# Substitutions in an antibody Fv modelled against ribosomal protein bL21

The target is the bacterial large ribosomal subunit protein bL21.

Target sequence: MYAIIKTGGKQYRVAEGDVITIEKLEAAAEESVTFDEVLTVVNDGDVKVGAPLVDGAKVTGKVLEHGKAKKILVFKYKAKSNYRRRQGHRQPFTKVRIESIQA

Starting Fv, numbered sequentially along each chain: VH: EVQLVESGGGLVQPGGSLRLSCAASGFDIKYRAMHWVRQAPGKGLEWVASIFADVDDTSYADSVKGRFTISADTSKNTAYLQMNSLRAEDTAVYYCARLVLGGGVIIPNKDNTYWGQGTLVTVSS VL: DIQMTQSPSSLSASVGDRVTITCRASQSVYRHSLAWYQQKPGKAPKLLIYSASTLQSGVPSRFSGSRSGTDFTLTISSLQPEDFATYYCQQALNLYPFTFGQGTKVELK

Predicted structure:
């Protein structure tokens, strides 16, 4: 069984036990969170497609950690005003273990 | 109960500096983003800066980058805004706030928004 | 960055009128990232609606929020004397930057 969820403007294909890295949440490590924007659920050939969301579908996760992503600064081909600022910003993230998919 | 109390506003000359404080109670600022939002007289709300204290992540509006620094002391449960090189256009009431963050995620016991009372900063010769 | 265009900038209305205020996002946003605030002179903003349509606890049921595509609407079904104020929408697609609408001042006609 897997689901397609949407969080932080991005989509993720998730199954139970997966660890995903998403935009930072306001939750402490070990707290449970629920993803309620579920676009698709696939279970052994049974496919539920949302319009746009699958009604009643929920994906539960456990927060593992928070951090900031490393960025690689690119200066080799062209420099424009403010280019380095945008590429130098490290995006804060949250790692979540997927605990369950309820359809 | 959640409360946010700003202090440190006042009258300052252009080019001067001020440090604003936001004392939080009723929650731990380590686990919630803290924001500064300002409102010039007769104008709308303008986001200024944000911090996630637990990962030491900060972000600034373009109008204040390089002049303002947001910080937090989680042991005192207090956020700060250091404002340098102040200009007349920085004149505003400065609010600290917890704001709604979206993302399609339900977090148990997620708190709602809270705003402080605001502190006035006047930049005038 | 996402721009929030709020309209109208002001309106005049009578007690009992139905009032509608619109915020338009420059691109698609999550409903969870949109909130509506009320602000009275000399006061901090007060949350009315979060997640585009969810009424904050303690806010009268005459307030409602809705979404149609990139348009978000705040409706006051029957305006009361205490509802004369300035209203703002706010969104934060991910974390930042936050954007507020320009505000809508609702005045007594």
């Amino acid at each position: 069984m897997y689901a397609i969820i949407k969080t932080g403007g991005k989509q993720y294909r998730v199954a139970e036990g997966d660890v995903i890295t998403i935009e930072k949440l306001e939750a402490a490590a070990e707290e449970s969170v629920t993803f309620d924007e579920v676009l698709t659920v696939v279970n052994d050939g049974d496919v539920k497609v949302g319009a746009p969301l699958v009604d009643g579908a929920k994906v539960t996760g456990k927060v593992l950690e928070h951090g900031k992503a490393k960025k690689i600064l690119v200066f080799k081909y062209k420099a424009k005003s403010n280019y380095r600022r945008r590429q130098g910003h490290r995006q804060p993230f949250t790692k979540v273990r997927i605990e369950s998919i309820q359809a | 109960e959640v409360q946010l109390v700003e202090s440190g506003g006042g009258l300052v000359q252009p080019g001067g500096s001020l440090r604003l404080s936001c004392a939080a109670s009723g929650f731990d600022i380590k686990y919630r983003a803290m924001h500064w939002v300002r409102q010039a007289p007769g104008k709308g709300l303008e986001w200024v800066a944000s911090i996630f204290a637990d990962v030491d992540d900060t972000s600034y509006a373009d109008s204040v980058k390089g002049r303002f620094t947001i910080s937090a002391d989680t042991s005192k449960n207090t956020a700060y805004l250091q404002m340098n090189s102040l200009r007349a256009e920085d004149t505003a009431v400065y609010y600290c706030a917890r704001l709604v963050l979206g993302g399609g995620v339900i977090i148990p016991n997620k708190d709602n928004t809270y705003w402080g009372q605001g502190t006035l900063v006047t930049v005038s010769s | 960055d996402i721009q929030m265009t709020q309209s109208p900038s002001s309106l005049s209305a009578s007690v009992g009128d139905r009032v509608t205020i619109t915020c338009r996002a420059s691109q698609s946003v999550y409903r969870h990232s949109l909130a509506w605030y009320q602000q009275k002179p000399g006061k901090a903003p007060k949350l009315l609606i979060y997640s585009a349509s969810t009424l904050q606890s303690g806010v009268p049921s005459r307030f409602s929020g809705s979404r149609s595509g990139t348009d978000f609407t705040l409706t006051i079904s029957s305006l009361q004397p205490e509802d004369f104020a300035t209203y703002y929408c706010q969104q934060a697609l991910n974390l930042y930057p936050f954007t507020f609408g320009q505000g809508t001042k609702v005045e007594l006609k």

Every structure here is predicted, and every statement about binding is inferred from those predictions without experimental measurement.

## CDR-H1 at the target's Glu26 loop

The first variant, heavy-chain p.Ala33Thr, ranks worse than the starting design. Ala33 hydrogen-bonds to target Glu26 through its backbone, whereas the threonine variant cannot be placed reliably on the target. A branched side chain may crowd this close approach, although no dependable contacts are available to confirm it.

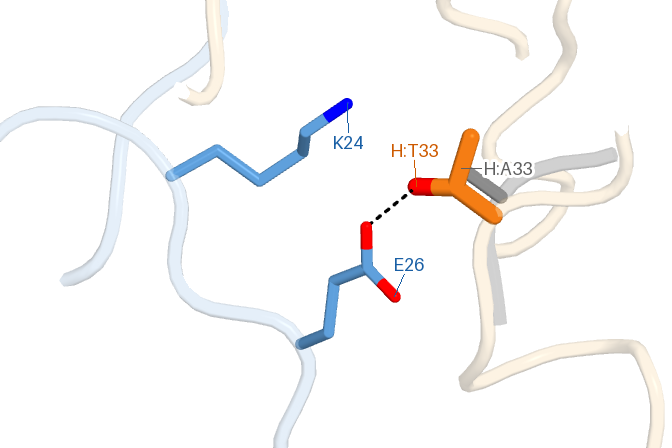
Heavy-chain p.Ala33Thr, with the old side chain in gray, the new one in orange and target Lys24 and Glu26 in blue. Only one of the repeated predictions is pictured each time, with dashes for its possible hydrogen bonds; the text counts only contacts that most of the models share.

With heavy-chain p.Ala33Val, predicted binding is far weaker, and the pose is again uncertain. Valine resembles threonine in shape but has no hydroxyl. Since both fare poorly, the likely difficulty is extra bulk beside the backbone that holds target Glu26. Alanine stays.

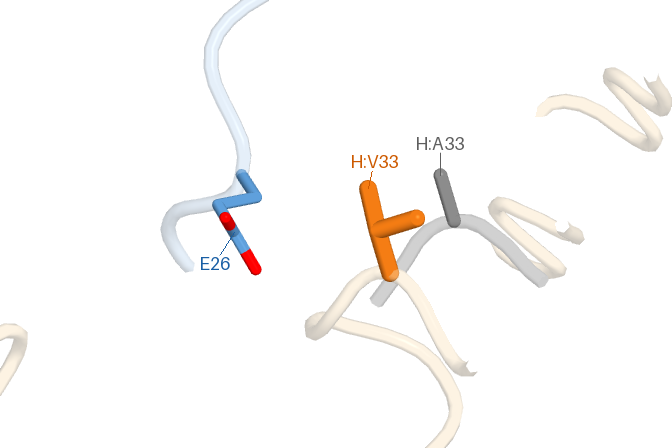
Heavy-chain p.Ala33Val beside target Glu26.

Heavy-chain p.Arg32Lys leaves the ranking essentially unchanged. Lysine keeps the positive charge and, like arginine, rests against target Glu26 and hydrogen-bonds to its backbone. Elsewhere, heavy-chain Gly103 and light-chain Tyr30 lose some of their hold on the target's Gly8–Gly9 loop. The starting design remains the current lead.

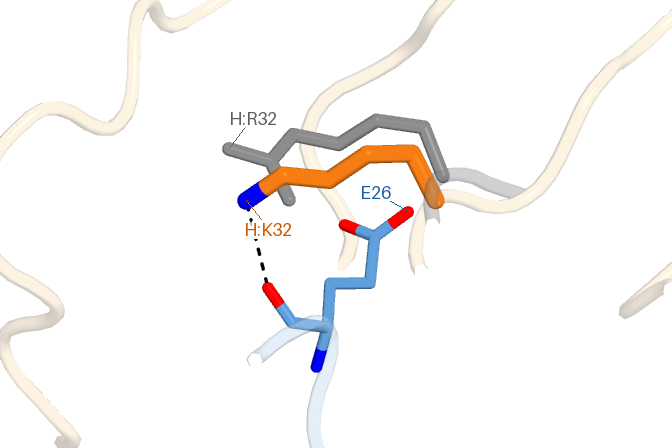
Heavy-chain p.Arg32Lys beside target Glu26.

## CDR-H2 and CDR-L1 on either side of the site

In CDR-H2, heavy-chain p.Phe52Ser is predicted to destabilize the complex. The phenylalanine ring lies against target Lys24, whose long hydrocarbon stem suits an aromatic face, while the short serine only grazes it. Heavy-chain Val55 gains contact with target Pro92, but this apparently does not replace the lost packing.

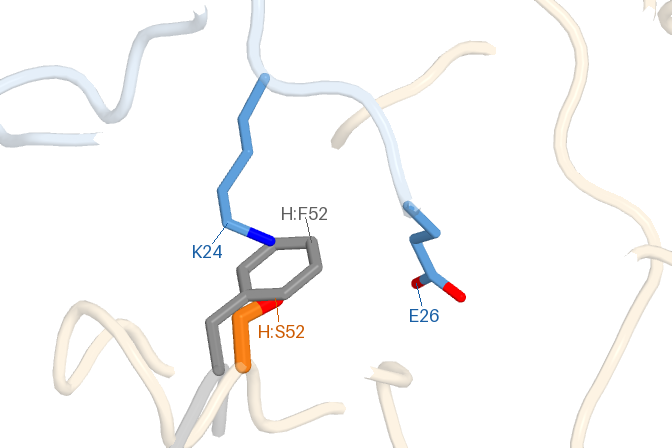
Heavy-chain p.Phe52Ser with target Lys24 and Glu26.

The CDR-L1 variant, light-chain p.Tyr30Trp, ranks about level with the current lead. Tyrosine covers target Lys6 through Gly9 as well as Glu37, and hydrogen-bonds to the backbone of Thr7 and Gly9. Tryptophan retains only the packing against target Thr7, Gly8 and Gly9. Aromatic cover of this loop may therefore matter more than those hydrogen bonds. Tyrosine is kept.

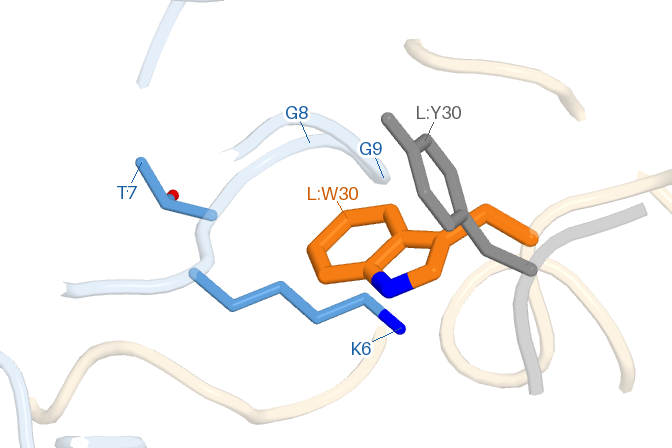
Light-chain p.Tyr30Trp with target Lys6, Thr7, Gly8 and Gly9, the old binder laid onto the new pose.

Combining heavy-chain p.Phe52Asp and p.Asp56Asn gives a far worse ranking and no trustworthy binding geometry. In the current lead, Phe52 contacts target Lys24, and the backbone of Asp56 bonds to target Lys68. Removing the ring is a plausible cause, given the serine result, but the accompanying loss of charge at position 56 cannot be assessed separately.

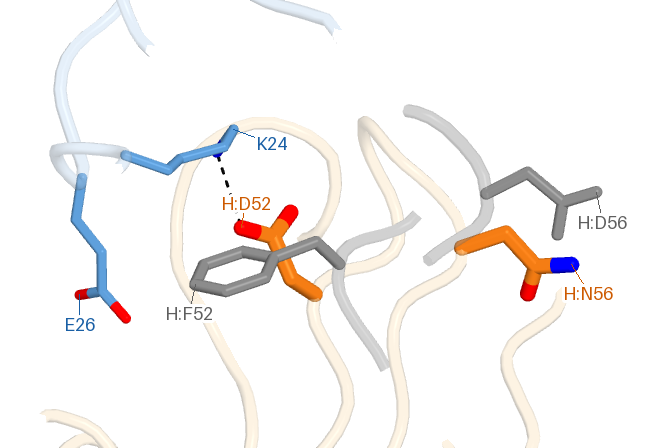
Heavy-chain p.Phe52Asp and p.Asp56Asn, shown with target Lys24 and Glu26.

Predicted binding hardly moves with heavy-chain p.Asp57Tyr. Both residues lie against target Lys68 and Pro92, suggesting that this CDR-H2 position does not need a negative charge. Farther away, light-chain His32 gains a hydrogen bond to target Glu37, while light-chain Tyr30 loses its packing against target Gly8. The substitution is not adopted.

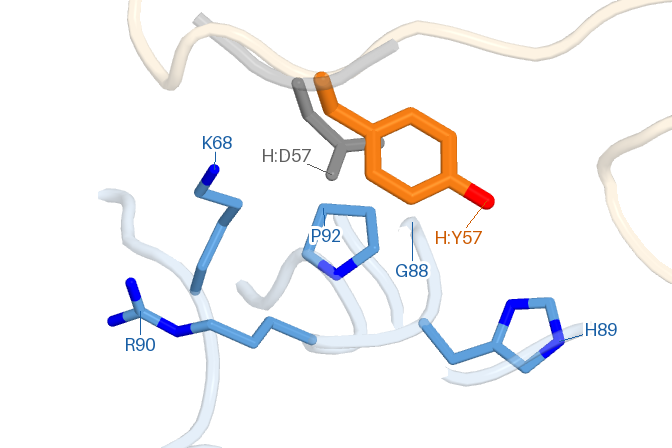
Heavy-chain p.Asp57Tyr among target Lys68, His89, Arg90 and Pro92.

## CDR-H3 and the neighbouring heavy-chain loops

The pair of heavy-chain substitutions p.Gly104Asp and p.Val105Ile weakens predicted binding. In the current lead, Gly104 makes a backbone-to-backbone hydrogen bond with target Asp36, and Val105 sits against the hydrophobic target residues Leu25, Val33 and Phe35. The variant's placement is uncertain. An aspartate could repel target Asp36 and Glu37, or isoleucine could overfill the hydrophobic patch, and the pair does not distinguish these possibilities.

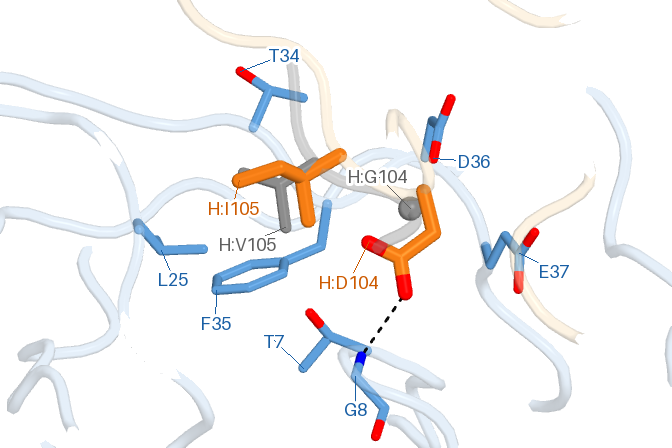
Heavy-chain p.Gly104Asp and p.Val105Ile near target Leu25, Phe35, Asp36 and Glu37.

Back in CDR-H2, heavy-chain p.Phe52Tyr makes no appreciable difference to the ranking. Tyrosine preserves the ring against target Lys24, and its hydroxyl seems to be tolerated. New hydrogen bonds join heavy-chain Asp57 to target His89 and light-chain Tyr30 to target Glu37, while Tyr30 gives up its bond to the target Gly9 backbone. Phenylalanine remains.

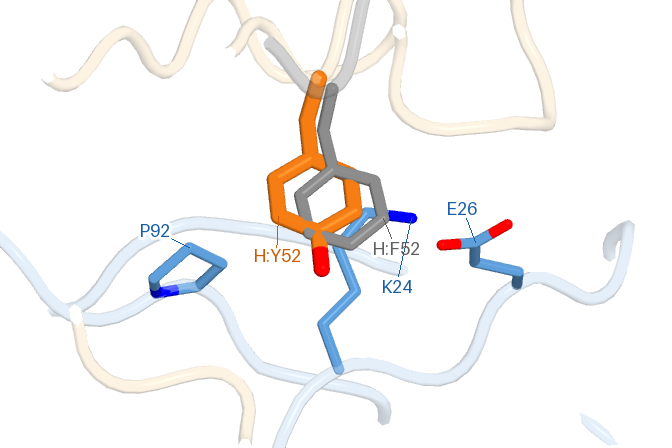
Heavy-chain p.Phe52Tyr with target Lys24, Glu26 and Pro92.

Together, heavy-chain p.Leu101Tyr and p.Ile106Thr are predicted to stabilize the complex, and this variant becomes the current lead. Tyr101 keeps leucine's packing against target Glu26 and adds a hydrogen bond to the target Lys24 backbone. Thr106 keeps the backbone pairing with target Thr34 and hydrogen-bonds to target Asp36, against which isoleucine merely rested. Each hydroxyl thus seems to find a polar partner, though this comparison cannot divide the credit.

The surroundings also shift. The backbone of heavy-chain Val105 now bonds to target Asp36, while light-chain His32 releases that residue. Light-chain Tyr30 trades its bond to target Gly9 for one to Glu37, and light-chain Tyr96 meets target His89.

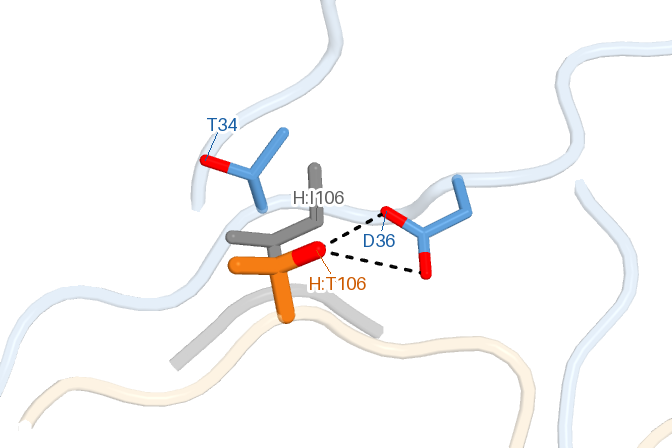
Heavy-chain p.Ile106Thr with target Thr34 and Asp36.

On this background, heavy-chain p.Arg32Lys ranks better and is carried forward. Arg32 in the current lead touches target Glu26 but no longer bonds to its backbone. Lysine restores that hydrogen bond, and heavy-chain Pro108 comes against target Ser32. The same substitution was neutral when arginine already made the bond, so its value appears to depend on the neighbouring CDR-H3 residues.

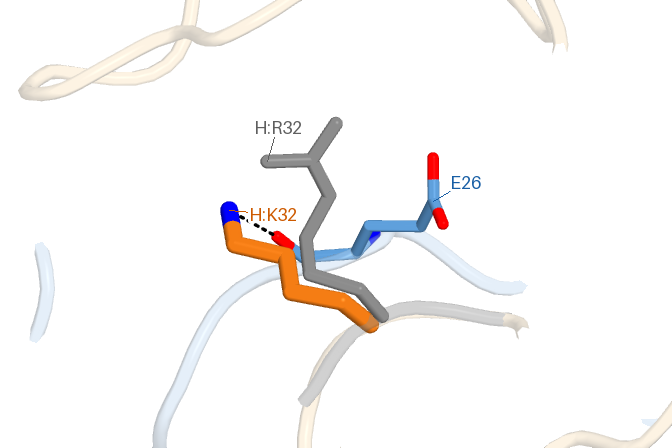
Heavy-chain p.Arg32Lys next to target Glu26.

Predicted binding is weaker after the reversion heavy-chain p.Thr106Ile, so threonine stays. Backbone pairing with target Thr34 survives, but the hydrogen bond to target Asp36 gives way to simple packing. The bond from heavy-chain Val105 to Asp36 also disappears, as do the contacts of heavy-chain Pro108 with target Ser32 and light-chain Tyr30 with target Gly8. This variant isolates position 106 and supports a small hydrogen-bond donor beside the target's carboxylate. The separate contribution of heavy-chain Tyr101 remains unknown.

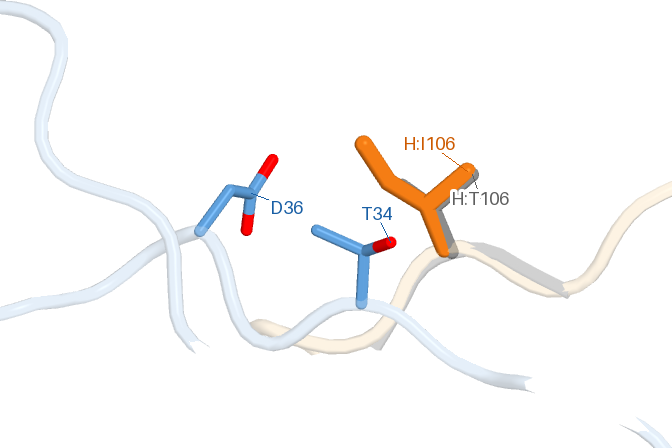
Heavy-chain p.Thr106Ile with target Thr34 and Asp36.

Heavy-chain p.Gly103Leu strengthens predicted binding and gives a new current lead. The backbone hydrogen bonds to target Thr7 and Gly8 persist, and the added side chain settles against target Gly8, Glu23 and Leu25. Leucine probably fills space that glycine leaves empty, burying nonpolar surface without disturbing the loop's backbone attachment.

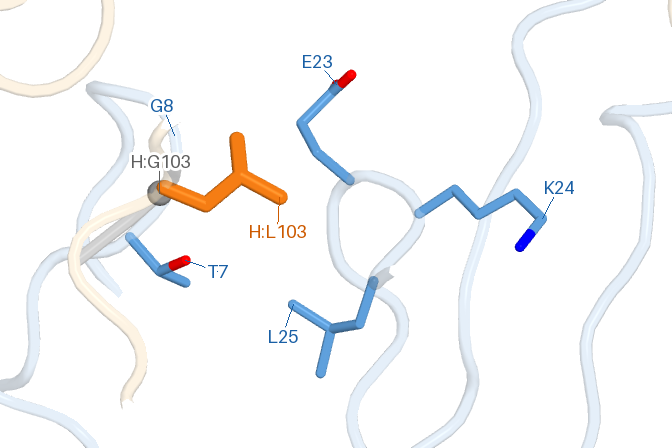
Heavy-chain p.Gly103Leu among target Thr7, Gly8, Glu23, Lys24 and Leu25.

## CDR-H1, CDR-H2 and the light-chain junction with CDR-H3

The ranking is little affected by heavy-chain p.Tyr31Asn. Asparagine touches target Ala27 and Ala28 just as tyrosine does, although heavy-chain Pro108 loses contact with target Ser32. These small alanines seem to make little use of a large ring in CDR-H1. The current lead keeps its tyrosine.

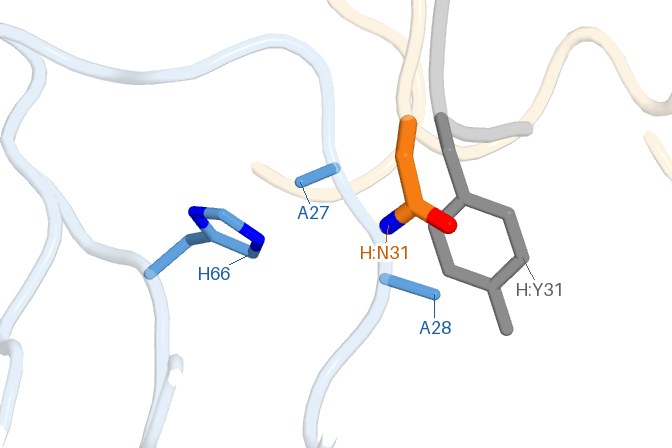
Heavy-chain p.Tyr31Asn with target Ala27, Ala28 and His66.

The heavy-chain p.Phe52Val variant ranks worse. Phenylalanine by now spans target Lys24 and Glu26, whereas valine reaches only Lys24. Heavy-chain Tyr101 also loses its packing against target Glu26, and light-chain Leu95 parts from target Pro92. Hydrophobicity alone appears insufficient at position 52: of the replacements tried, only the aromatic tyrosine holds its rank.

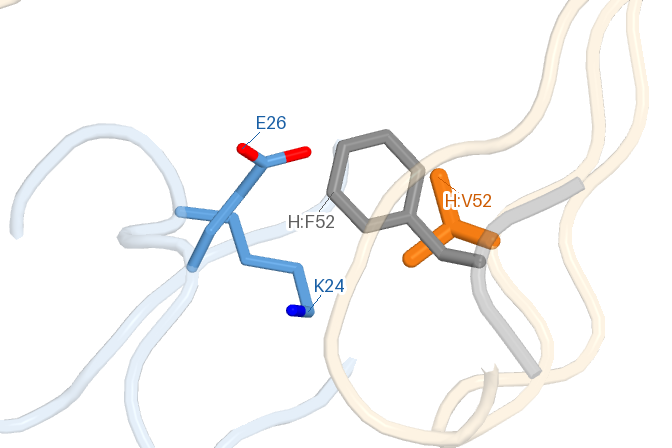
Heavy-chain p.Phe52Val with target Lys24 and Glu26.

Introducing heavy-chain p.Leu103Gln with light-chain p.Asn94Asp is predicted to destabilize the complex. Glutamine retains the backbone bond to target Thr7 and the contact with Glu23, but loses the bond to Gly8 and the packing against Gly8 and Leu25. In CDR-L3, Asn94 only brushes target Arg86 and Gln91, and aspartate finds no stable partner. Light-chain Tyr30 also stops packing against target Glu37. The loss of leucine's nonpolar contacts is a plausible explanation, but an effect of the added charge cannot be excluded.

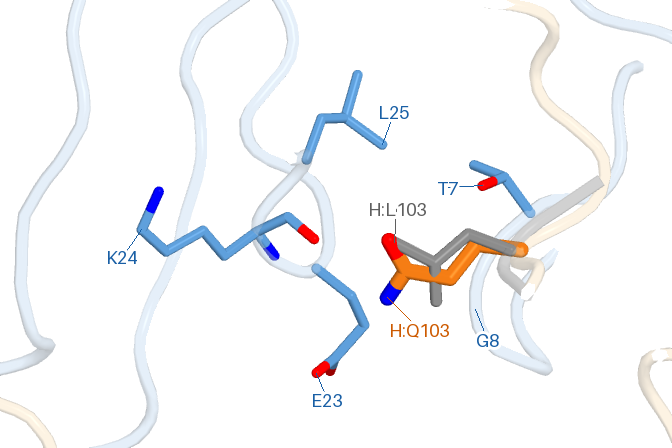
Heavy-chain p.Leu103Gln with target Thr7, Gly8, Glu23, Lys24 and Leu25.

For light-chain p.Leu95Asn, predicted binding is about the same. Leucine lies against target Pro92, whereas asparagine hydrogen-bonds to target Glu23. A polar contact may simply compensate for a nonpolar one, and the current lead is retained.

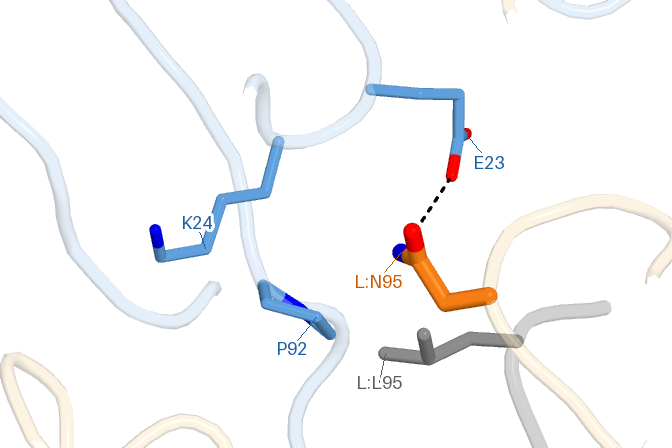
Light-chain p.Leu95Asn with target Glu23, Lys24 and Pro92.

## The assembled interface

The best design carries heavy-chain p.Arg32Lys, p.Leu101Tyr, p.Gly103Leu and p.Ile106Thr, with the light chain unchanged. It ranks far better than the starting design, and its interface is predicted with confidence.

Final Fv: VH: EVQLVESGGGLVQPGGSLRLSCAASGFDIKYKAMHWVRQAPGKGLEWVASIFADVDDTSYADSVKGRFTISADTSKNTAYLQMNSLRAEDTAVYYCARLVYGLGVTIPNKDNTYWGQGTLVTVSS VL: DIQMTQSPSSLSASVGDRVTITCRASQSVYRHSLAWYQQKPGKAPKLLIYSASTLQSGVPSRFSGSRSGTDFTLTISSLQPEDFATYYCQQALNLYPFTFGQGTKVELK

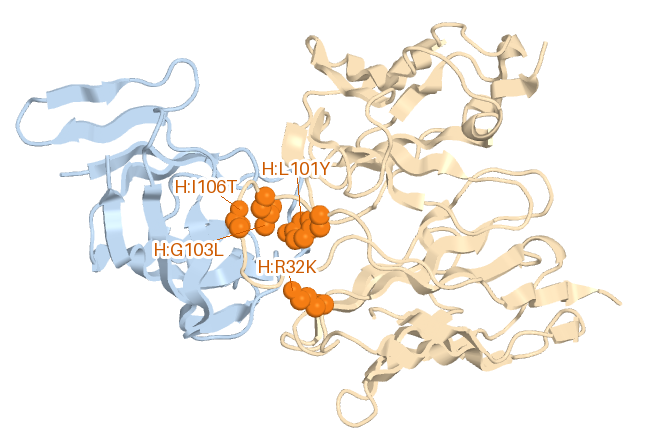
The whole final complex, with the target in pale blue, the binder in pale orange and the side chains that differ from the start as orange spheres.

## What bL21 asks of a binder

The predictions favor a CDR-H3 that attaches through its backbone to target Thr7, Gly8, Thr34 and Asp36, with side chains matched to the surface beneath. Heavy-chain position 103 suits a nonpolar leucine reaching target Leu25, and position 106 a small hydroxyl-bearing residue facing target Asp36. Between them, the best design retains Gly104 and sets Val105 against target Leu25, Val33 and Phe35.

Around target Lys24 and Glu26, the models favor an aromatic ring at heavy-chain position 52, a small alanine at 33 and, with the revised CDR-H3, lysine at 32. Heavy-chain Tyr101 bonds to the target backbone here, though it is never tested alone. Modelled salt bridges join heavy-chain Asp54 to target Lys24, heavy-chain Arg98 to target Glu26 and light-chain Arg31 to target Glu37, but none is probed by substitution. Either tyrosine or tryptophan at light-chain position 30 covers the target's Gly8–Gly9 loop. Heavy-chain positions 31 and 57 and light-chain position 95 each tolerate a change of chemistry.

The predictions argue against branched residues at heavy-chain position 33, small nonaromatic residues at 52 and a return to isoleucine at 106. They also disfavor heavy-chain Asp52 with Asn56, heavy-chain Asp104 with Ile105, and heavy-chain Gln103 with light-chain Asp94, although each of these cautions applies only to the pair as tested.